The target is the nucleoside diphosphate kinase regulator from Fibrobacter sp.

Target sequence: MKKNLSENKLIILDTDAIRLKKLLEDKASGGHQYCSALKEEINKAQIVSKADMPEDVVIMNSTIEILDMEDNESIRYVLVYPWESDVDSCKISILAPIGTAIIGYRQGDEILWKVPGGTRKLKLTTVIQPQLNDQ

Starting minibinder sequence: PEEVLEEFREELKEIFEEAPPEETLEKALELMDEYAEKYMEELEKQPISERERRRRTFRAWLEMQRDIHQKLRELYQRLARERRRRRNN

In silico complex, binder last:
């Protein structure tokens, strides 16, 4: 069970919410507890439009730097849909446990994450959103 | 410890080749957690601190996630091709 130390509801872009709900109904993504937890978080989340989306929230296709606070080492990802995954360009799927742990959180948030070997404390140090121009 | 990751990748390949698409991600994630435990057990045989064992285990687990999701991308591409073929036939 992951925990956002800020205790705020996740903030999810309305178009991402629609696409993520469709993804989570797909056969290839069903059945795992991480996917079920993500479904629940989206259902409880604050859904906002492009105009109301804060600039520091992790949305789909955001570039993120995560500080592992136990090691003081940073990890860089781009959060993508499964068909966009690419190990060499640090593109990690939203369906990966790390992807589900960070969507909808804000820059500066700290996450206690239960992982093999114990609990790790992560901090979202950088969030860079993609352009939201869909004209 | 590298042998553990290699065994994981071999079993991961079998899952994506043999299991129904609707079961592959769940089976892969269960395998990953199982192999993270094996990885940690192998590290316990080495003269390193518990903190270092936890760090290396966590990093291996992240690497396994990357391996799984590369395979998942390939599955999505295959399913898309199969859906297209069905429409054309």
């Amino acid at each position: 069970m992951k925990k956002n130390l800020s205790e705020n509801k996740l903030i999810i872009l309305d178009t991402d919410a629609i696409r993520l709900k469709k993804l989570l109904e797909d056969k290839a993504s069903g059945g795992h507890q991480y996917c079920s937890a993500l479904k629940e978080e989206i259902n409880k989340a604050q859904i906002v439009s492009k105009a109301d989306m804060p600039e520091d929230v992790v949305i789909m296709n955001s570039t993120i730097e995560i500080l592992d606070m136990e090691d003081n080492e940073s990890i860089r990802y781009v959060l993508v849909y499964p068909w966009e995954s690419d190990v060499d360009s640090c593109k990690i799927s939203i369906l990966a446990p790390i992807g589900t742990a960070i969507i909808g959180y804000r820059q500066g948030d700290e996450i206690l994450w239960k992982v093999p070997g114990g609990t790790r404390k992560l901090k979202l140090t950088t969030v860079i959103q993609p352009q939201l121009n869909d004209q | 410890p590298e042998e553990v990751l290699e065994e994981f990748r071999e079993e991961l390949k079998e899952i994506f080749e043999e299991a129904p698409p609707e079961e592959t991600l769940e089976k892969a994630l269960e395998l990953m957690d199982e192999y993270a435990e094996k990885y940690m057990e192998e590290l316990e045989k080495q003269p390193i601190s518990e903190r270092e064992r936890r760090r290396r285990t966590f990093r291996a687990w992240l690497e396994m996630q990357r391996d799984i999701h590369q395979k998942l991308r390939e599955l999505y591409q295959r399913l898309a091709r199969e859906r297209r073929r069905r429409r054309n036939n």

Every structure and outcome below reflects a computational model's view of the interface, and none is a laboratory measurement.

The Glu26Ser mutant of the starting binder leaves predicted binding essentially unchanged. Glu26, in the binder's second helix, rests against His32 in a target loop, and serine keeps that contact. Neither the length nor the charge of glutamate appears necessary here. The starting design remains the current lead.

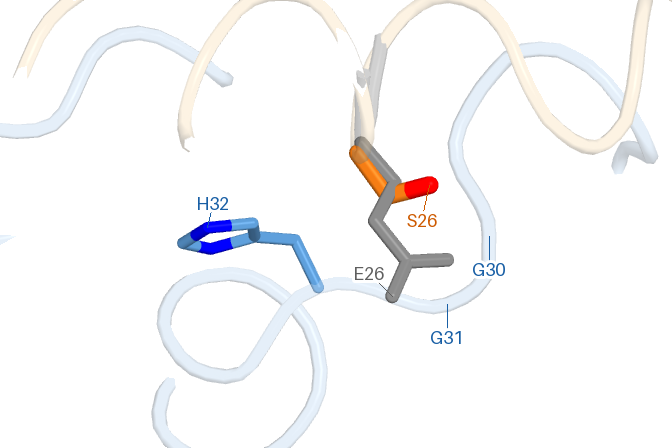
Glu26Ser is shown beside target Gly30, Gly31 and His32, with the old side chain in gray, the new one in orange and target residues in blue. In every panel, a dashed line is a polar contact in that particular model; a bond that most other predictions lack is treated as absent in the text.

For Pro21Ile/Arg54Tyr, the predicted effect is negative. Isoleucine in the second helix sits more fully against target Lys27 and Ala28 than proline does. In the third helix, tyrosine keeps the contact of Arg54 with target Gly117 but gives up its salt bridge to target Glu70. Elsewhere, binder Tyr76 gains a hydrogen bond and binder His69 loses one. The missing salt bridge may outweigh both the added packing and the removal of a positive charge near target Arg120, although the two mutations are not tested separately.

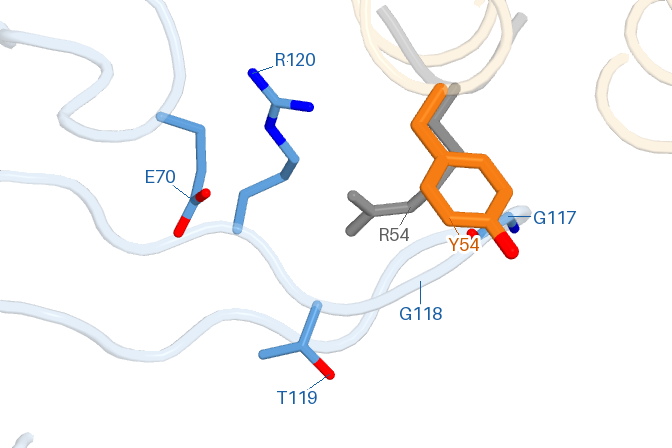
Arg54Tyr is shown with target Glu70, Gly117, Gly118, Thr119 and Arg120.

Arg87Phe makes no appreciable difference to predicted affinity. This position lies at the far end of the binder's third helix, where neither side chain engages the target consistently. Binder Leu72 shifts from target Pro82 to target Leu95, with no evident benefit.

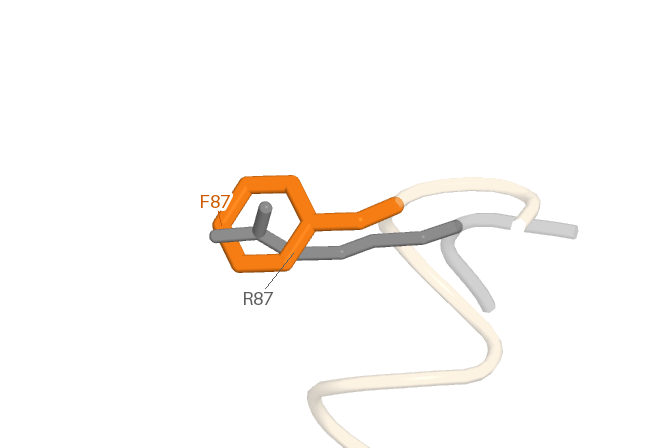
Arg87Phe is shown with no target residue near enough to be drawn.

The Arg59Glu mutant is predicted to bind much more weakly. From the third helix, Arg59 forms salt bridges with target Asp68, Asp71 and Glu73 and lies against target Ile75. Glutamate loses all of these and places its own negative charge near Glu73. Because this is a single mutation, it offers direct evidence that the position matters, most likely because the acidic patch favors a cation and repels an anion.

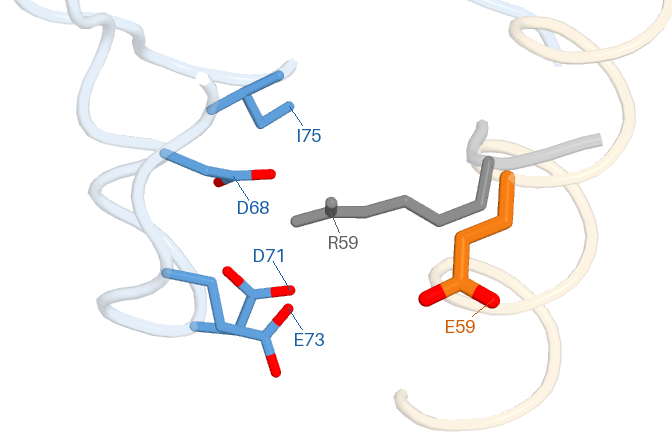
Arg59Glu is shown with target Asp68, Asp71, Glu73 and Ile75.

Predicted affinity is also far lower for Arg59His/Trp61Val. Histidine, shorter than arginine and mostly uncharged at neutral pH, offers a hydrogen bond to target Glu73 in place of the salt bridges. Trp61, on the same helix, covers a nonpolar surface formed by target Pro97, Trp113, Val115 and Pro116, whereas valine only grazes Trp113. Binder Leu62 picks up contacts with target Ile75 and Trp113, apparently too little to compensate. Lost charge pairing and lost burial could each contribute.

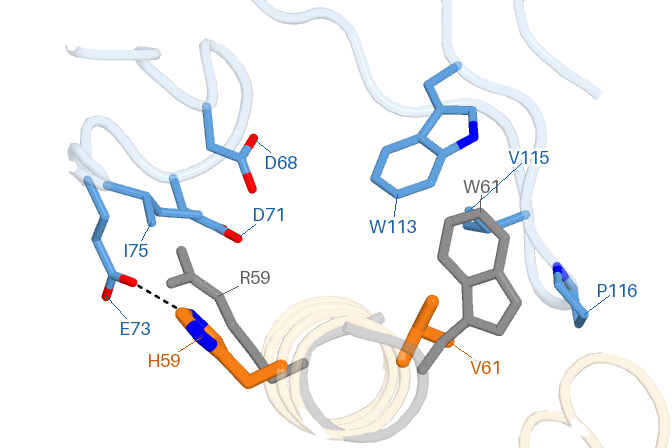
Arg59His and Trp61Val are shown with target Asp68, Asp71, Glu73, Ile75, Trp113, Val115 and Pro116.

With Thr57Leu/Arg59Phe, predicted binding is weaker. Leucine meets target Pro116 as threonine does. Phenylalanine preserves the contact with target Ile75 but cannot pair with the surrounding carboxylates, which suggests that nonpolar packing alone does not replace the charge at position 59. An effect of Leu57 cannot be excluded.

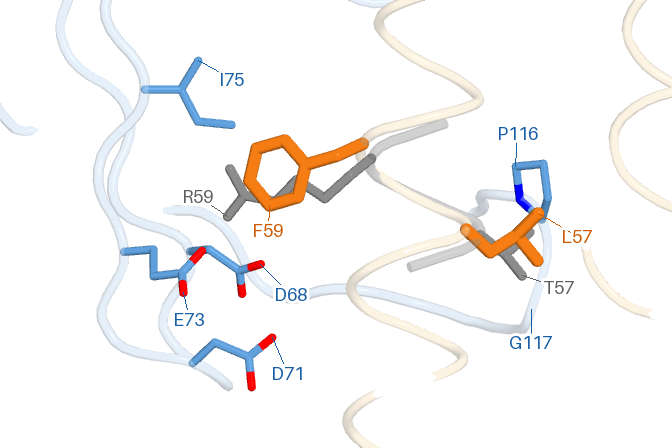
Thr57Leu and Arg59Phe are shown with target Asp68, Asp71, Glu73, Ile75, Pro116 and Gly117.

The Gln70Gly mutant is predicted to bind more tightly. Gln70, in the third helix, lies against Val87 in a target loop, and glycine all but gives up that contact. The gains appear elsewhere: binder Met32 reaches target Pro97, while binder Asp33 hydrogen-bonds to target Tyr34 and binder Trp61 settles against the same tyrosine. Binder His69 loses its hydrogen bond to target Ser93. Glycine usually destabilizes a helix, but removing this side chain may let the binder seat differently. The mutant becomes the current lead, and Gln70Gly is carried forward.

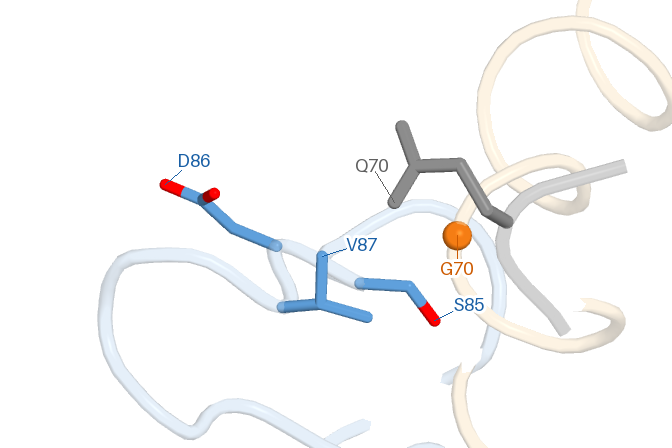
Gln70Gly is shown with target Ser85, Asp86 and Val87.

Adding Arg51Gln/Leu79Tyr to the current lead lowers predicted affinity. The two positions lie toward opposite ends of the third helix. Arg51 donates a hydrogen bond to the backbone of target Glu70, which the shorter glutamine scarcely reaches. Tyr79 makes more contact than leucine, hydrogen-bonding to target Asp26 and lying against Asp26 and Ala28. Either the loss at position 51 outweighs these gains or the tyrosine carries a cost that its contacts do not reveal.

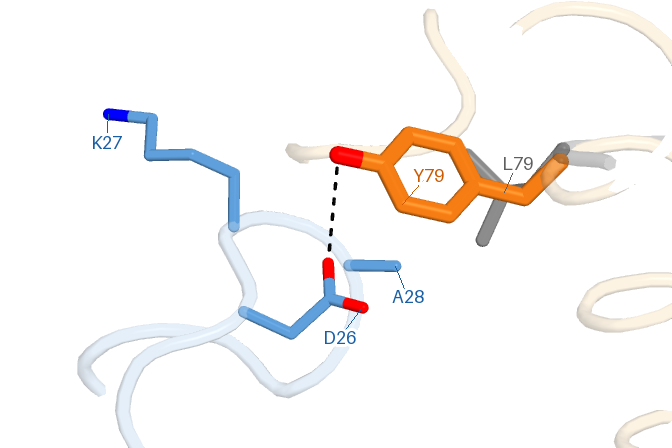
Leu79Tyr is shown with target Asp26, Lys27 and Ala28.

Arg51Ala/Leu72Arg has a strongly negative predicted effect. Alanine again removes the hydrogen bond to the backbone of target Glu70. At position 72 in the third helix, arginine trades the nonpolar contact with target Pro82 for a hydrogen bond to the backbone of target Ala28. The binder's second helix also loses contacts, through Leu25, Met32 and Asp33, with target Leu95, Pro97 and Tyr34, respectively. A long, charged side chain may fit poorly in the leucine's place, though its effect cannot be separated from that of Ala51.

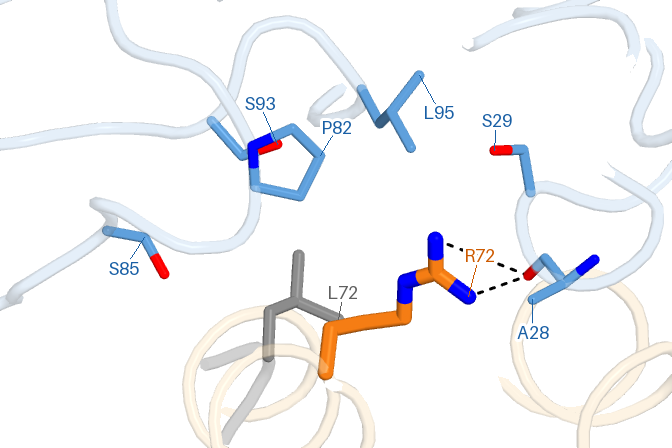
Leu72Arg is shown with target Ala28, Ser29, Pro82, Ser85, Ser93 and Leu95.

Retested in the Gly70 background, Arg87Phe is neutral for predicted binding. Both residues still lack a persistent partner on the target, and a new contact between binder Arg66 and target Val87 brings no clear advantage.

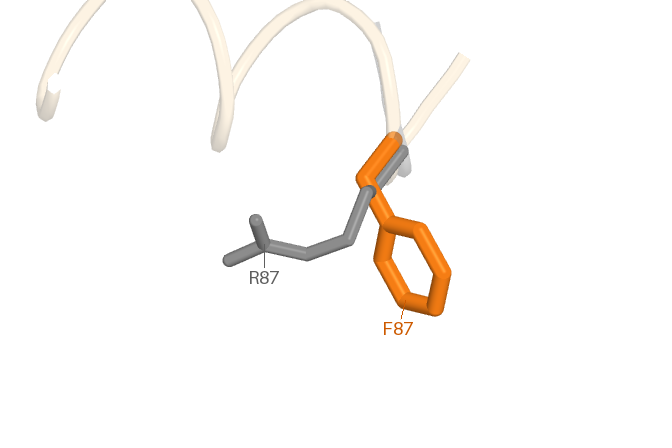
Arg87Phe is shown without target residues, as none lies close enough.

Predicted affinity stays about level with Arg66Leu. In the current lead, Arg66 of the third helix only brushes target Val87, while leucine fits against both Val87 and Ile92. These aliphatic partners suit leucine, but binder His69 loses its own contact with Ile92, so the packing may simply be redistributed. The mutation is not kept.

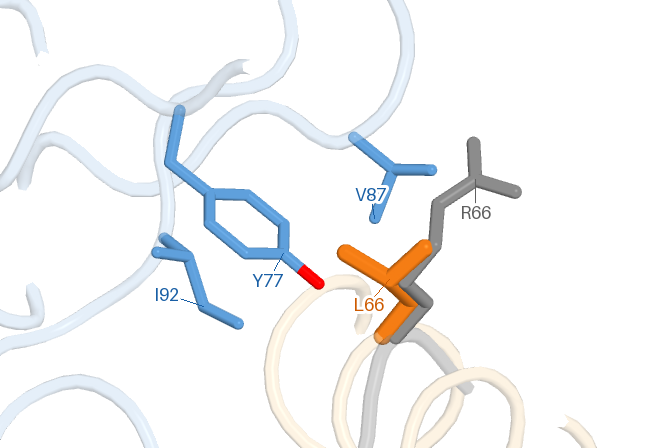
Arg66Leu is shown with target Tyr77, Val87 and Ile92.

The Trp61Phe mutant is predicted to bind about as tightly as the current lead. Phenylalanine no longer reaches target Tyr34 but still covers Pro97, Trp113, Val115 and Pro116. Nearby, binder Leu62 gains contact with target Trp113, and binder Gln65 with target Ile92 and Ala96. A smaller aromatic ring thus appears sufficient for this surface. Trp61 stays in the current lead.

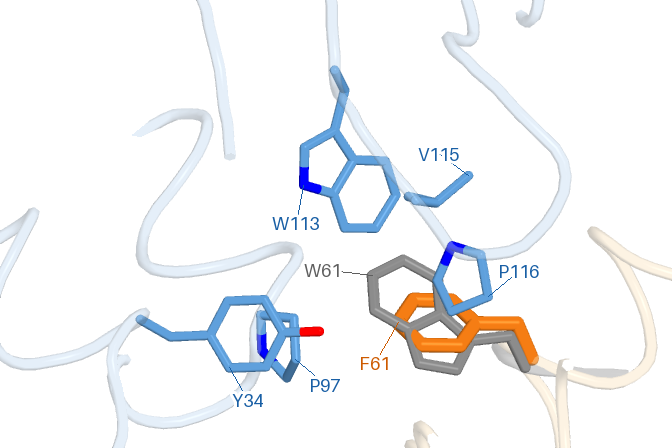
Trp61Phe is shown with target Tyr34, Pro97, Trp113, Val115 and Pro116.

Arg59Lys has little effect on predicted binding. Arginine here pairs with target Asp68 and Asp71 and touches Ile75. Lysine loses the Ile75 contact but forms salt bridges with both aspartates and with Glu73. Together with the earlier substitutions, this suggests that positive charge on a long side chain matters more than the guanidinium group itself. Arg59 is retained.

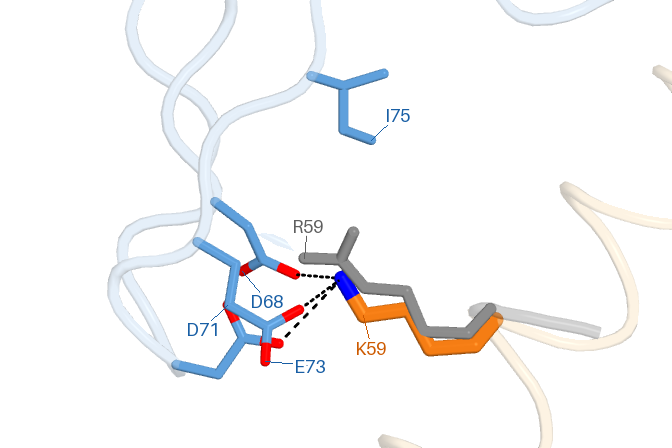
Arg59Lys is shown with target Asp68, Asp71, Glu73 and Ile75.

For Leu72Val/Tyr76Ala, predicted binding is much weaker. These residues lie one turn apart on the third helix, where both contact target Pro82, and Tyr76 also rests against target Trp83 and hydrogen-bonds to target Ser29. Neither smaller replacement holds on to the target. Binder Met32 and Trp61 also lose their respective contacts with target Pro97 and Tyr34. The pair of larger side chains probably anchors this part of the helix, although the share of each is unresolved.

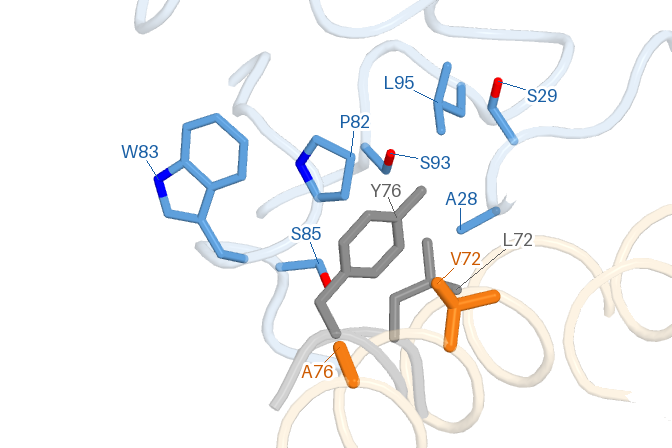
Leu72Val and Tyr76Ala are shown with target Ala28, Ser29, Pro82, Trp83, Ser85, Ser93 and Leu95.

For Met40Arg/His69Ser, predicted affinity is higher. Met40, in the second helix, lies against target Gly117, which arginine hardly contacts. His69, in the third helix, sits against target Ile92, Ser93, Leu95 and Ala96 and hydrogen-bonds to the Ala96 backbone. Serine exchanges these interactions for a hydrogen bond to the backbone of target Ser93 and another from its own backbone to target Ser85. Binder Arg66 gains a hydrogen bond to the backbone of target Val87, while the contacts with target Tyr34 and the bond from binder Tyr76 to target Ser29 are lost.

A small polar residue beside Gly70 may let the helix approach the target more closely, but the contacts do not fully explain the gain, and neither mutation is tested alone. Both are carried forward in what is now the current lead.

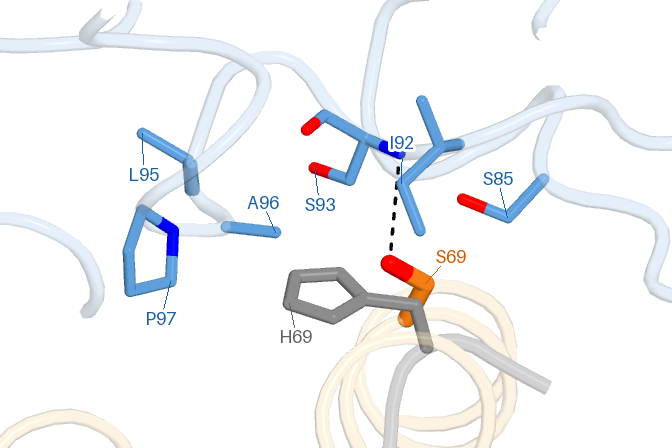
His69Ser is shown with target Ser85, Ile92, Ser93, Leu95, Ala96 and Pro97.

Gln77His leaves predicted affinity much as it was. Glutamine at this third-helix position makes only glancing contact with target Trp83, whereas histidine lies against that residue and hydrogen-bonds to its backbone. The contacts do not explain why these additions bring no gain, and the mutation is not adopted.

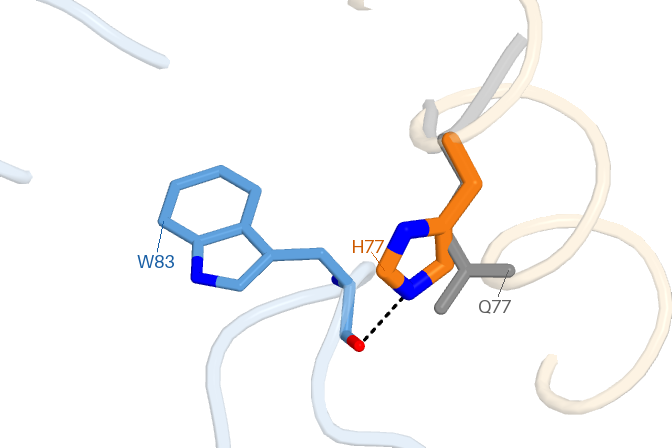
Gln77His is shown with target Trp83.

The Leu29Pro/Arg73Trp mutant is predicted to bind far more weakly. Leu29, in the second helix, contacts target His32 and Pro97, and proline keeps His32 but exchanges Pro97 for Tyr34. Arg73, in the third helix, lies along target Trp83 and Ser85 and hydrogen-bonds to the Ser85 backbone. Tryptophan spreads across target Trp83 through Asp86 and bonds to the Trp83 backbone instead. Binder Leu25 slips from target Leu95 to Ala28, and binder Arg66 loses its hydrogen bond to target Val87. Proline lacks the amide hydrogen needed within a helix and may distort it, while the bulky tryptophan may displace its neighbors. Either could account for the loss.

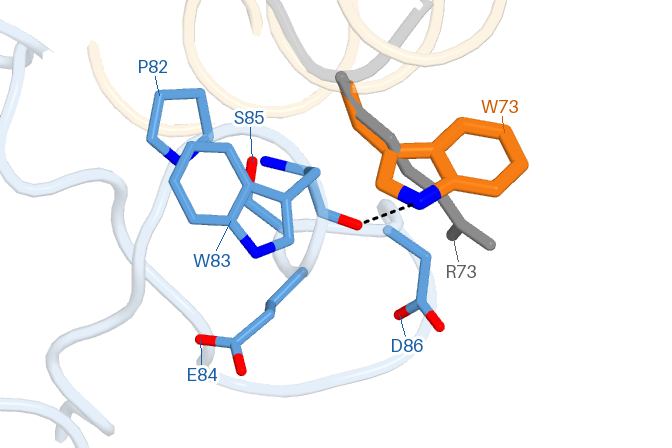
Arg73Trp is shown with target Pro82, Trp83, Glu84, Ser85 and Asp86.

Applied to the current lead, Arg59Lys again produces no clear change in predicted binding. Arginine in this background pairs with target Glu73 and touches Ile75, and lysine keeps only the salt bridge. This supports the inference that charge is the main requirement here. The current lead keeps Arg59.

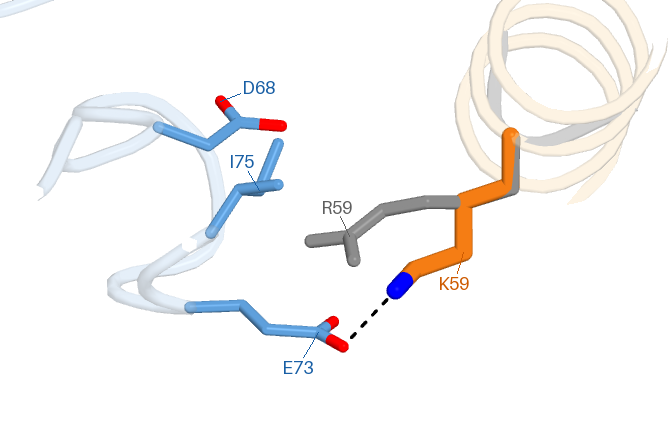
Arg59Lys is shown with target Asp68, Glu73 and Ile75.

The best design overall is Met40Arg/His69Ser/Gln70Gly. It is predicted to bind much more tightly than the starting binder, and its interface is modelled with confidence.

Final sequence: PEEVLEEFREELKEIFEEAPPEETLEKALELMDEYAEKYREELEKQPISERERRRRTFRAWLEMQRDISGKLRELYQRLARERRRRRNN

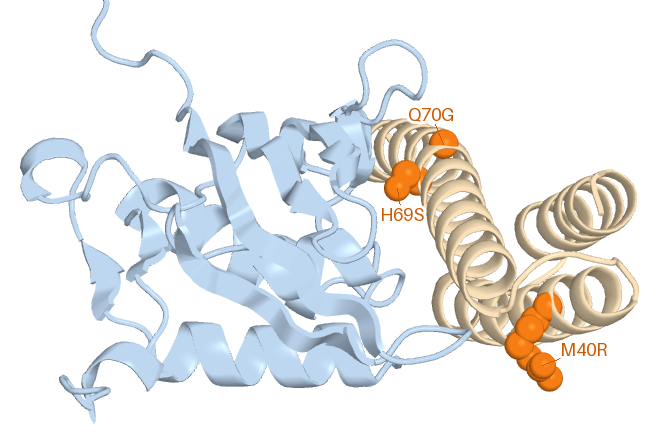
The final complex is shown with the target in pale blue, the binder in pale orange and the side chains that differ from the start as orange spheres.

Against this target, the predictions favor an interface carried mainly by the binder's third helix. Position 59 calls for arginine or lysine facing the acidic patch of target Asp68, Asp71 and Glu73. Arginines at binder positions 51 and 54 engage target Glu70 and appear worth keeping, although they were replaced only in double mutants. Position 61 suits an aromatic residue, tryptophan or phenylalanine, over target Trp113, Val115 and Pro116, a surface it shares with binder Phe58. Farther along, the favored arrangement has small residues at positions 69 and 70, with glycine at 70 supported by a single mutant and serine at 69 only together with Arg40. Binder Leu72 and Tyr76 then supply nonpolar bulk around target Pro82, Trp83 and Leu95, with second-helix Leu25, Leu29 and Met32 adding contacts at target Leu95 and Pro97.

The predictions most clearly disfavor a negative charge at binder position 59. On the less direct evidence of double mutants, they also argue against neutral residues at 59, valine at 61, arginine at 72, shrinking 72 and 76 together, and combining proline at 29 with tryptophan at 73. The substitutions tested at binder positions 26, 66, 77 and 87 are tolerated but offer no predicted gain, even where they add contacts.